# Side chains at the interface of a nanobody and a bacterial UPF0235 protein

The target is the bacterial UPF0235 protein CfE428DRAFT_3040.

Target sequence: MIGKAILRLRIVPNARRSEVVGVHGDAVKVKVQAPAMDGKANEALRDFLAEVLTVPARAVEIVAGEKSRDKVVAIADLETDEARRRLLGKSQP

Starting nanobody, numbered sequentially along the chain: QVQLVESGGGLVQAGGSLRLSCTASGYTSSPFLMAWYRQAPGKERELVAAIIIDGGTDYADSVKGRFTISRDNTKNTVSLQMDSLKPEDTAVYYCNAKGWRRGGPLYEDFWGQGTQVTVSS

Computed backbone of the complex, before any changes:
């Protein structure tokens, strides 16, 4: 079975740089270097996640919350626990 | 094949309530996400509420506190309780289910036929 991840994210737009900043409940909290416009912030988020998770950008899709700061993202070929570990490892204390 | 069967739409006065229901059949495993979208004439279809298989939810800002999504993974049924309805909620409401694919695109969308919700002032 090829692994697939579902991540819940809490997005903070208009950041100076994109970065993972911790958790917000069960979600991973992510700052995004992009305006609050849905298309631009979503594109920046996809690119950032692909970079951090070391997957192609096309493997990252926003499946819910396209116009919301509370988003659901699907990721190909990666397990949810591993995806969370990669993201939260970047926010080590 | 996957089929989505919707019910619960209708005409209601502002301030009233409706409950939409949708059952997805034909999946070999539960869809990872079920959702309600809506589309008013001349507007783009928009997400109203979504619920993932582990119970996490997401809502459009315009419906938070008024609408509640829930799902029964045993029956692959998603429901939308709509309270304090406003004329701006008038739209065709579509049930959506997203299931993983084993090849090609990451996931596959299935849609219901839509049910009309009309909120009179």
């Amino acid at each position: 079975m090829i692994g697939k991840a579902i991540l819940r994210l809490r997005i903070v737009p208009n950041a100076r740089r994109s970065e993972v900043v911790g958790v917000h409940g069960d979600a991973v909290k992510v700052k995004v270097q992009a305006p609050a416009m849905d298309g631009k912030a979503n594109e920046a988020l996809r690119d950032f996640l692909a970079e951090v998770l070391t997957v192609p950008a096309r493997a990252v899709e926003i499946v819910a919350g396209e116009k919301s700061r509370d988003k659901v993202v699907a990721i190909a070929d990666l397990e949810t626990d591993e995806a969370r570990r990669r993201l939260l490892g970047k926010s080590q204390p | 094949q996957v089929q989505l069967v919707e019910s619960g739409g209708g005409l209601v006065q502002a301030g009233g309530s409706l409950r939409l229901s949708c059952t997805a059949s034909g999946y070999t495993s539960s869809p990872f996400l079920m959702a309600w979208y809506r589309q008013a004439p001349g507007k783009e279809r928009e997400l109203v509420a979504a619920i993932i298989i582990d119970g996490g939810t997401d809502y459009a800002d315009s419906v938070k506190g008024r609408f509640t999504i829930s799902r029964d993974n045993t029956k692959n049924t998603v429901s939308l309780q709509m309270d304090s309805l406003k004329p701006e909620d008038t739209a065709v409401y579509y049930c959506n289910a997203k299931g993983w694919r084993r090849g090609g695109p990451l996931y596959e969308d299935f849609w219901g036929q839509g049910t009309q919700v009309t909120v009179s002032s």

All structures here are predictions, and every verdict on binding is computed from them rather than measured.

## CDR3 and CDR1

What happens when the nanobody's CDR3 takes R to L at position 101?

Result: The mutant is expected to be a weaker binder than the starting design. R101 hydrogen-bonds through its backbone to the target's K4, whereas the mutant cannot be placed reliably on the target. Leucine offers the same backbone groups, so that bond alone does not explain the loss.

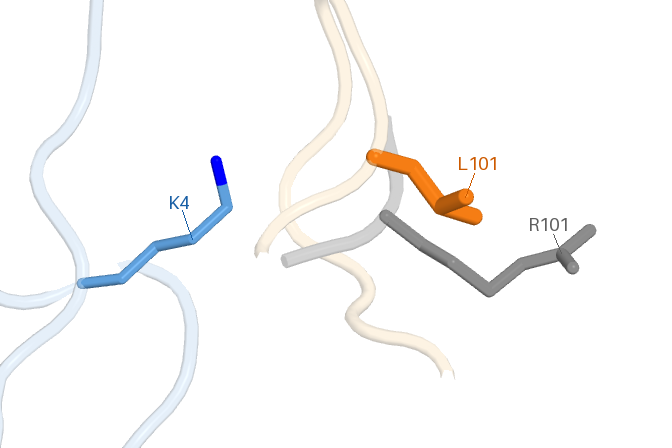
R to L at position 101 beside the target's K4, with the old side chain gray, the new one orange and target residues blue. Here and below, any dashes link polar atoms that lie close in one sampled model; some don't hold up in repeat predictions, and the text doesn't count them.

How does L to A at position 33, in CDR1, compare with the starting design?

Result: It is expected to bind more weakly. L33 rests against V63 on a target strand, and with alanine the binding arrangement becomes uncertain. A lone methyl group probably cannot reach the valine as leucine does.

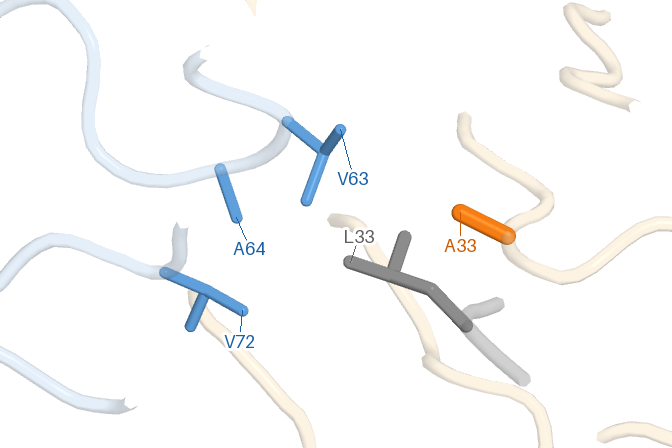
L to A at position 33, with the target's V63, A64 and V72.

And a larger side chain, L to W at position 33?

Result: A weaker binder is expected. Leucine's contact with the target's V63 gives way to no dependable arrangement. Tryptophan is also hydrophobic, but its broad, rigid rings may not fit the space.

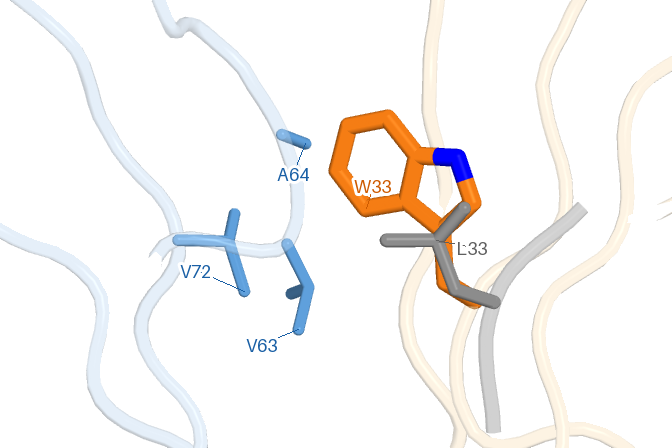
W in place of L at position 33, near the target's V63, A64 and V72.

What about pairing L to D at position 33 with R to L at position 101?

Result: This pair is expected to weaken binding. The original residues meet the target's V63 and K4, respectively, while the mutant has no clear placement. Aspartate is plausibly a poor neighbour for valine, but the mutation at 101 is unfavorable alone, so the blame cannot be assigned.

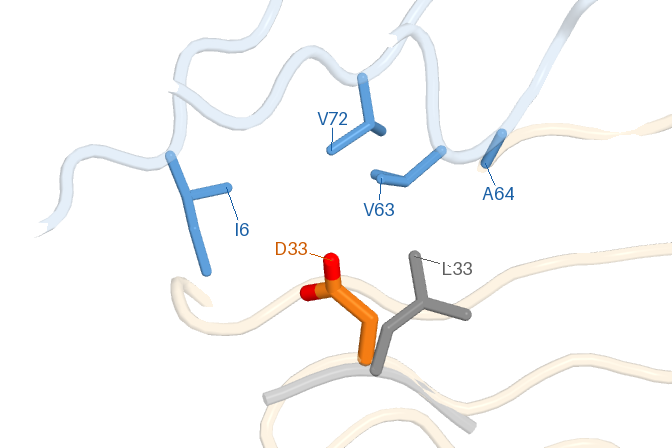
L to D at position 33, overlaid on the earlier pose with the target's I6, V63, A64 and V72.

One residue earlier in CDR1, what does F to M at position 32 do?

Result: The mutant is expected to be a weaker binder. F32 lies against the target's I6, and methionine leaves the complex ill defined. A flat, rigid ring may cover this nonpolar spot better than a flexible chain.

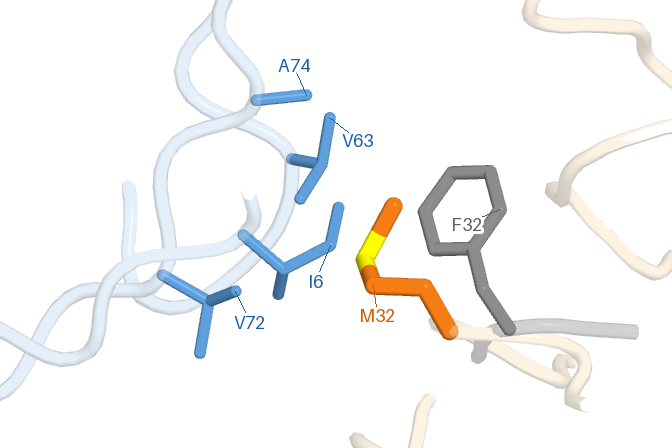
F to M at position 32, among the target's I6, V63, V72 and A74.

How does the nanobody fare with G to L at position 56, in CDR2, plus Y to N at position 107, in CDR3?

Result: Expect a weaker binder. G56 only grazes the target's R8, whereas Y107 hydrogen-bonds to E61 and lies across E61 and V63. The mutant has no trustworthy placement. Asparagine lacks tyrosine's reach and ring, a plausible cost, though neither mutation is tested alone.

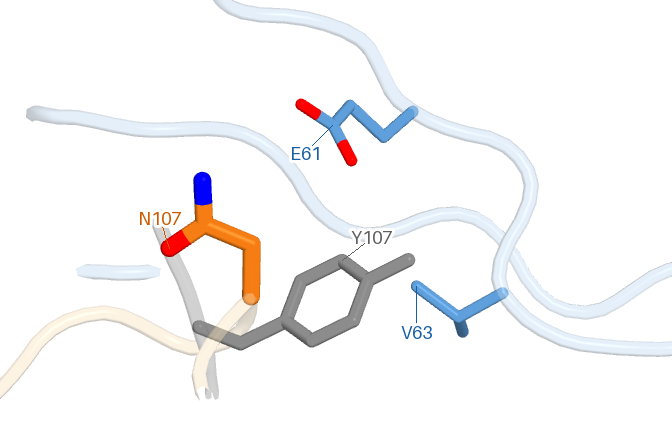
Y to N at position 107, overlaid on the earlier pose with the target's E61 and V63.

Back in CDR1, what comes of the conservative L to V at position 33?

Result: This too is expected to be a weaker binder, leaving the starting design as the running best. Leucine's contact with the target's V63 is again replaced by an uncertain arrangement. Valine is shorter and branches nearer the backbone, so the site seems to select for shape as well as hydrophobicity.

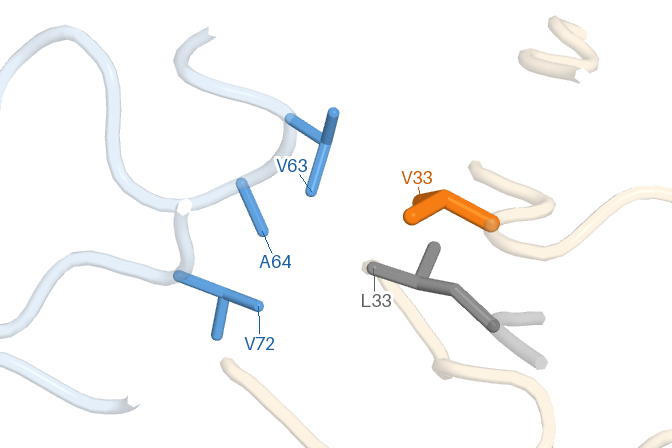
L to V at position 33, beside the target's V63, A64 and V72.

What if CDR3 reverses a charge, with R to D at position 102?

Result: The mutant is expected to be a stronger binder and becomes the running best. Both the old and new residues only brush the target's K4. The likely benefit is electrostatic, since a negative side chain replaces a positive one near a lysine. D102 is carried forward.

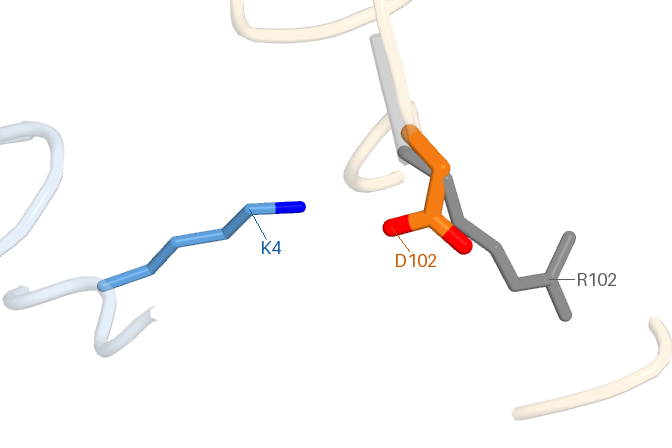
R to D at position 102, with the target's K4.

## CDR2 and the middle of CDR3

What follows from A to L at position 50 together with G to E at position 56, both in CDR2?

Result: Against the running best, a much weaker binder is expected. A50 and G56 make only glancing contact with the target's A64 and R8, respectively, and the mutant cannot be positioned with confidence. Glutamate could in principle pair with arginine, but either larger residue might crowd the interface or disturb the loop.

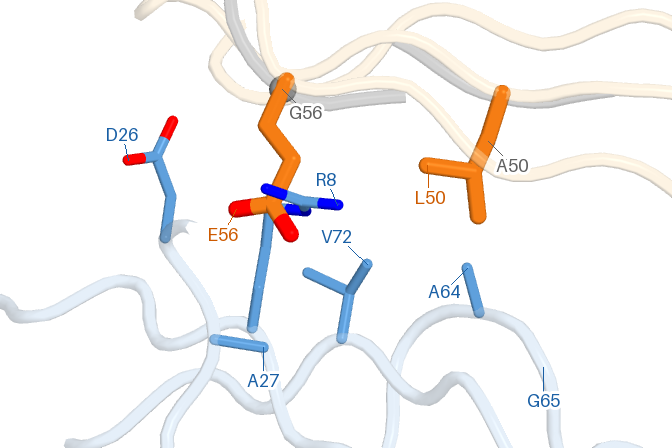
A to L at position 50 and G to E at position 56, overlaid on the earlier pose near target residues including R8, A64 and G65.

How does one aromatic substitute for another in CDR3, with W to F at position 100?

Result: The mutant is expected to bind far more weakly. W100 leans on the target's K4 and A74, and with phenylalanine no reliable complex emerges. The smaller ring may cover that surface less well in the loop as it stands.

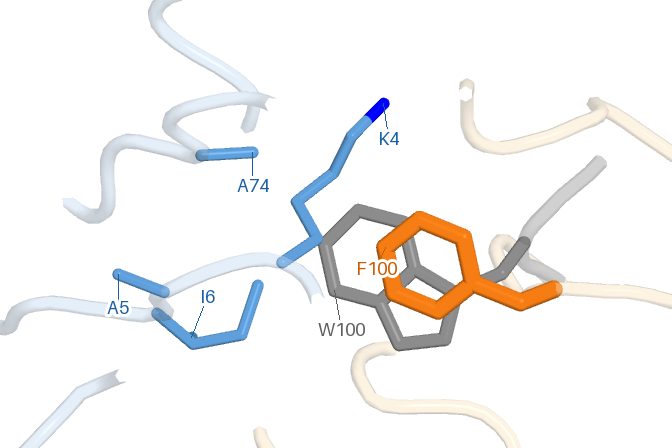
W to F at position 100, with the target's K4, A5, I6 and A74.

Nearby in CDR3, what is the effect of K to Y at position 98?

Result: A far weaker binder is expected. K98 lies against the target's V63, presumably using the hydrocarbon part of its side chain, while the tyrosine mutant has no settled placement. A stiff ring may not fit where a slender lysine does.

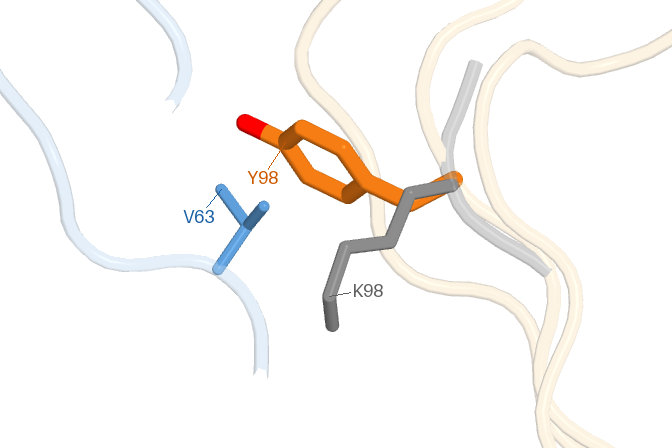
K to Y at position 98, overlaid on the earlier pose with the target's V63.

Suppose S to N at position 30, in CDR1, accompanies W to F at position 100?

Result: The combination is expected to be a much weaker binder. S30 has no consistent target contact, W100 meets the target's K4 and A74, and the mutant's placement is unresolved. Phenylalanine alone gives a similar loss, so N30 offers no evident rescue.

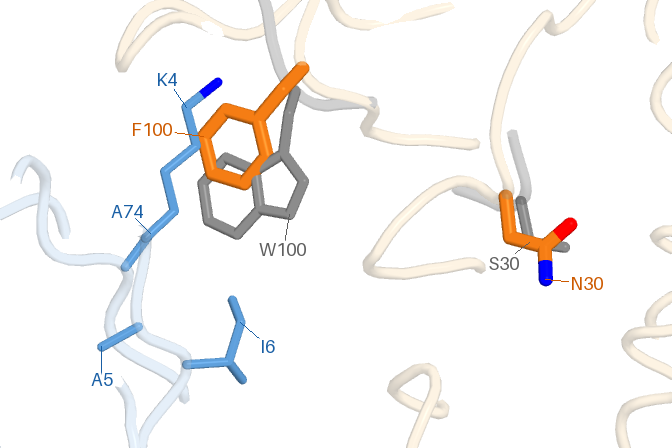
W to F at position 100 and S to N at position 30, overlaid on the earlier pose with the target's K4, A5, I6 and A74.

Further along CDR3, what does L to H at position 106 bring?

Result: Binding is expected to be far weaker. L106 nestles against the target's K4, A74 and A76, and histidine leaves the arrangement in doubt. A polar ring probably suits the alanine methyl groups less well than leucine does.

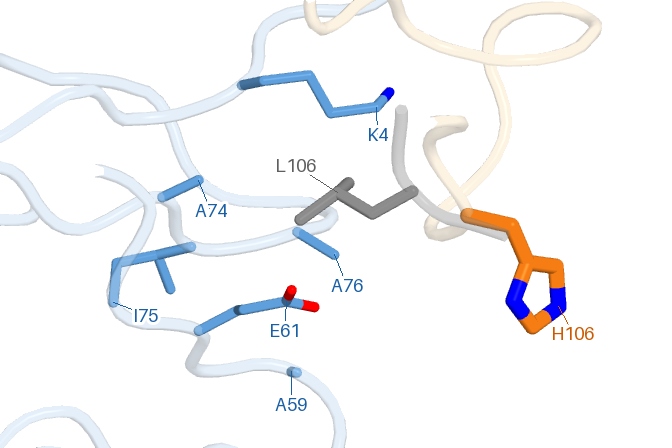
L to H at position 106, near target residues including K4, E61, A74 and A76.

What happens with G to L at position 99, also in CDR3?

Result: The mutant is expected to be a much stronger binder, and it takes over as the running best with D102 and L99. Neither glycine nor leucine touches the target consistently, and the binder's I52 even loses its contact with the target's V72. The contacts do not explain the gain; perhaps replacing a flexible glycine steadies the loop.

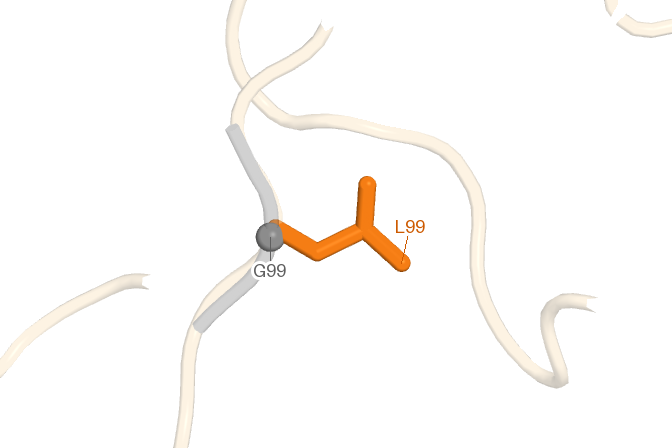
G to L at position 99, with no target residue close enough to be drawn.

On this background, how does Y to T at position 59, in CDR2, combine with W to F at position 100?

Result: A stronger binder is expected, and both mutations enter the running best. Y59 skims the target's D70, while T59 makes no lasting contact. F100 keeps tryptophan's contacts with the target's K4 and A74 and adds I6.

Elsewhere, the binder's F32 gains the target's A74, and I52 regains V72. The binder's framework K64 loses both a salt bridge to the target's D70 and a potentially repulsive approach to R10. Neither mutation can take sole credit, but the earlier losses with F100 suggest that its value depends on context, perhaps L99, T59 or both.

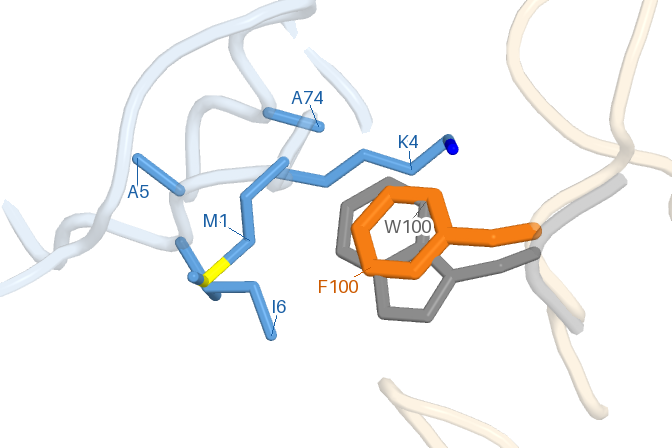
W to F at position 100, among target residues including K4, I6 and A74.

## Along the target's strands

What does a charge do in CDR3, with L to D at position 106?

Result: The mutant is expected to be a much weaker binder than the running best. L106 now contacts the target's K4, E61, A74 and A76, whereas aspartate yields no credible placement. As with histidine, a polar group probably suits the alanines poorly, and E61 may also repel it.

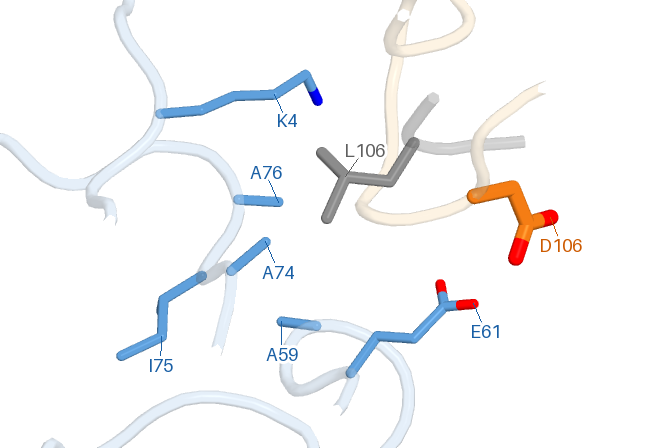
L to D at position 106, near target residues including K4, E61, A74 and A76.

In CDR2, what becomes of I to P at position 52?

Result: Expect a far weaker binder. I52 fits against the target's I6, R8 and V72, but proline only just reaches R8. The binder's L33 gains contact with the target's V63, and D58 loses its like-charge contact with the target's D70. Neither appears to offset the lost hydrophobic surface, and proline may also distort the backbone.

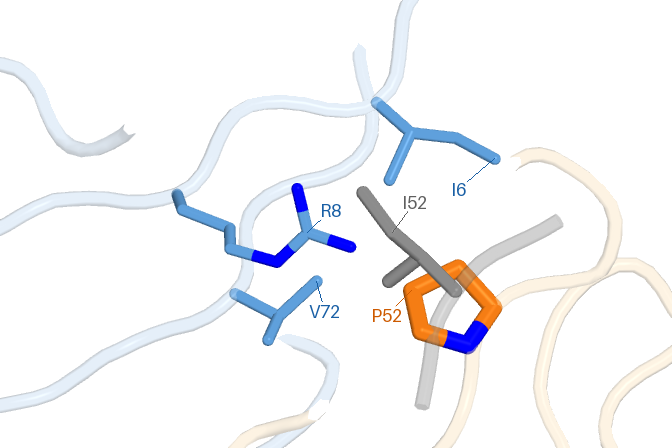
I to P at position 52, with the target's I6, R8 and V72.

Also in CDR2, how does T to Y at position 57 compare?

Result: The mutant is expected to bind about as well as the running best, which keeps T57. Both residues hydrogen-bond to the target's R8 through the backbone, which may be why the side chain matters little.

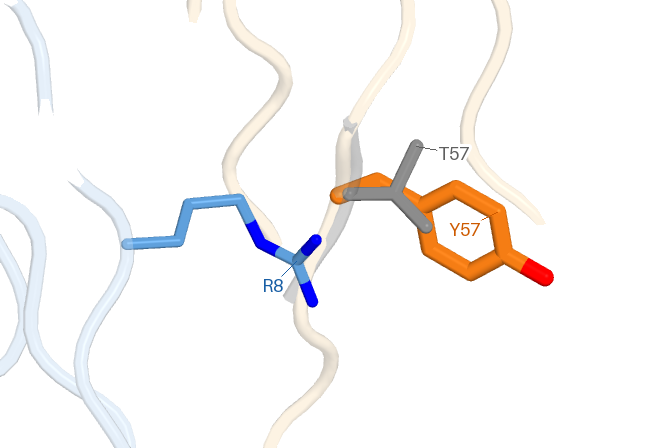
T to Y at position 57, beside the target's R8.

## The whole interface

The best design overall carries Y to T at position 59, G to L at position 99, W to F at position 100 and R to D at position 102. It is expected to be a much stronger binder than the starting design, and its interface is predicted with confidence.

Final sequence: QVQLVESGGGLVQAGGSLRLSCTASGYTSSPFLMAWYRQAPGKERELVAAIIIDGGTDTADSVKGRFTISRDNTKNTVSLQMDSLKPEDTAVYYCNAKLFRDGGPLYEDFWGQGTQVTVSS

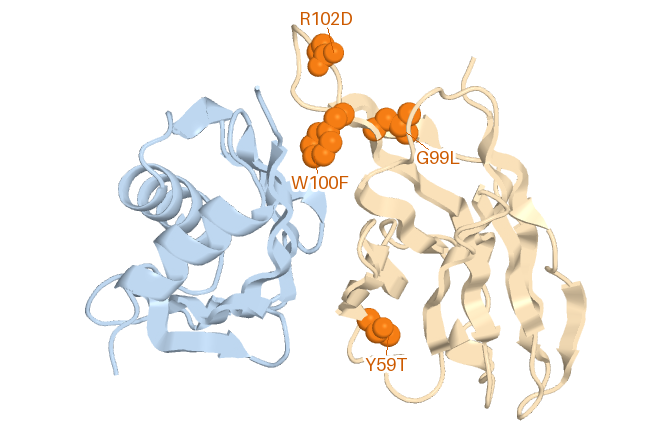
The final complex, with the target pale blue, the binder pale orange and side chains that differ from the start as orange spheres.

The predictions favor nonpolar side chains fitted closely to the target's strands. The binder's F32 covers I6, V63 and A74; L33 meets V72; and I52 spans I6, R8 and V72. In CDR3, L106 rests on K4, E61, A74 and A76, while the slender K98 and aromatic Y107 both reach V63. Position 100 holds an aromatic ring against K4, I6 and A74, with phenylalanine favored only in the design that also has L99 and T59.

Around this core, the predictions favor charges that complement the target. The binder's D102 forms a salt bridge with K4, D58 with R8, and framework E44 with K67, although only position 102 is tested. The binder's D58 and D61 remain near the target's like-charged D70. Position 57 contributes its backbone and tolerates threonine or tyrosine, while leucine is favored over glycine at 99 without steady target contact.

The predictions disfavor replacing the binder's L33, methionine at 32, proline at 52, tyrosine at 98, leucine at 101, and polar or charged residues at 106. Enlarging G56 is unfavorable in both combinations tried, though its own share is unknown.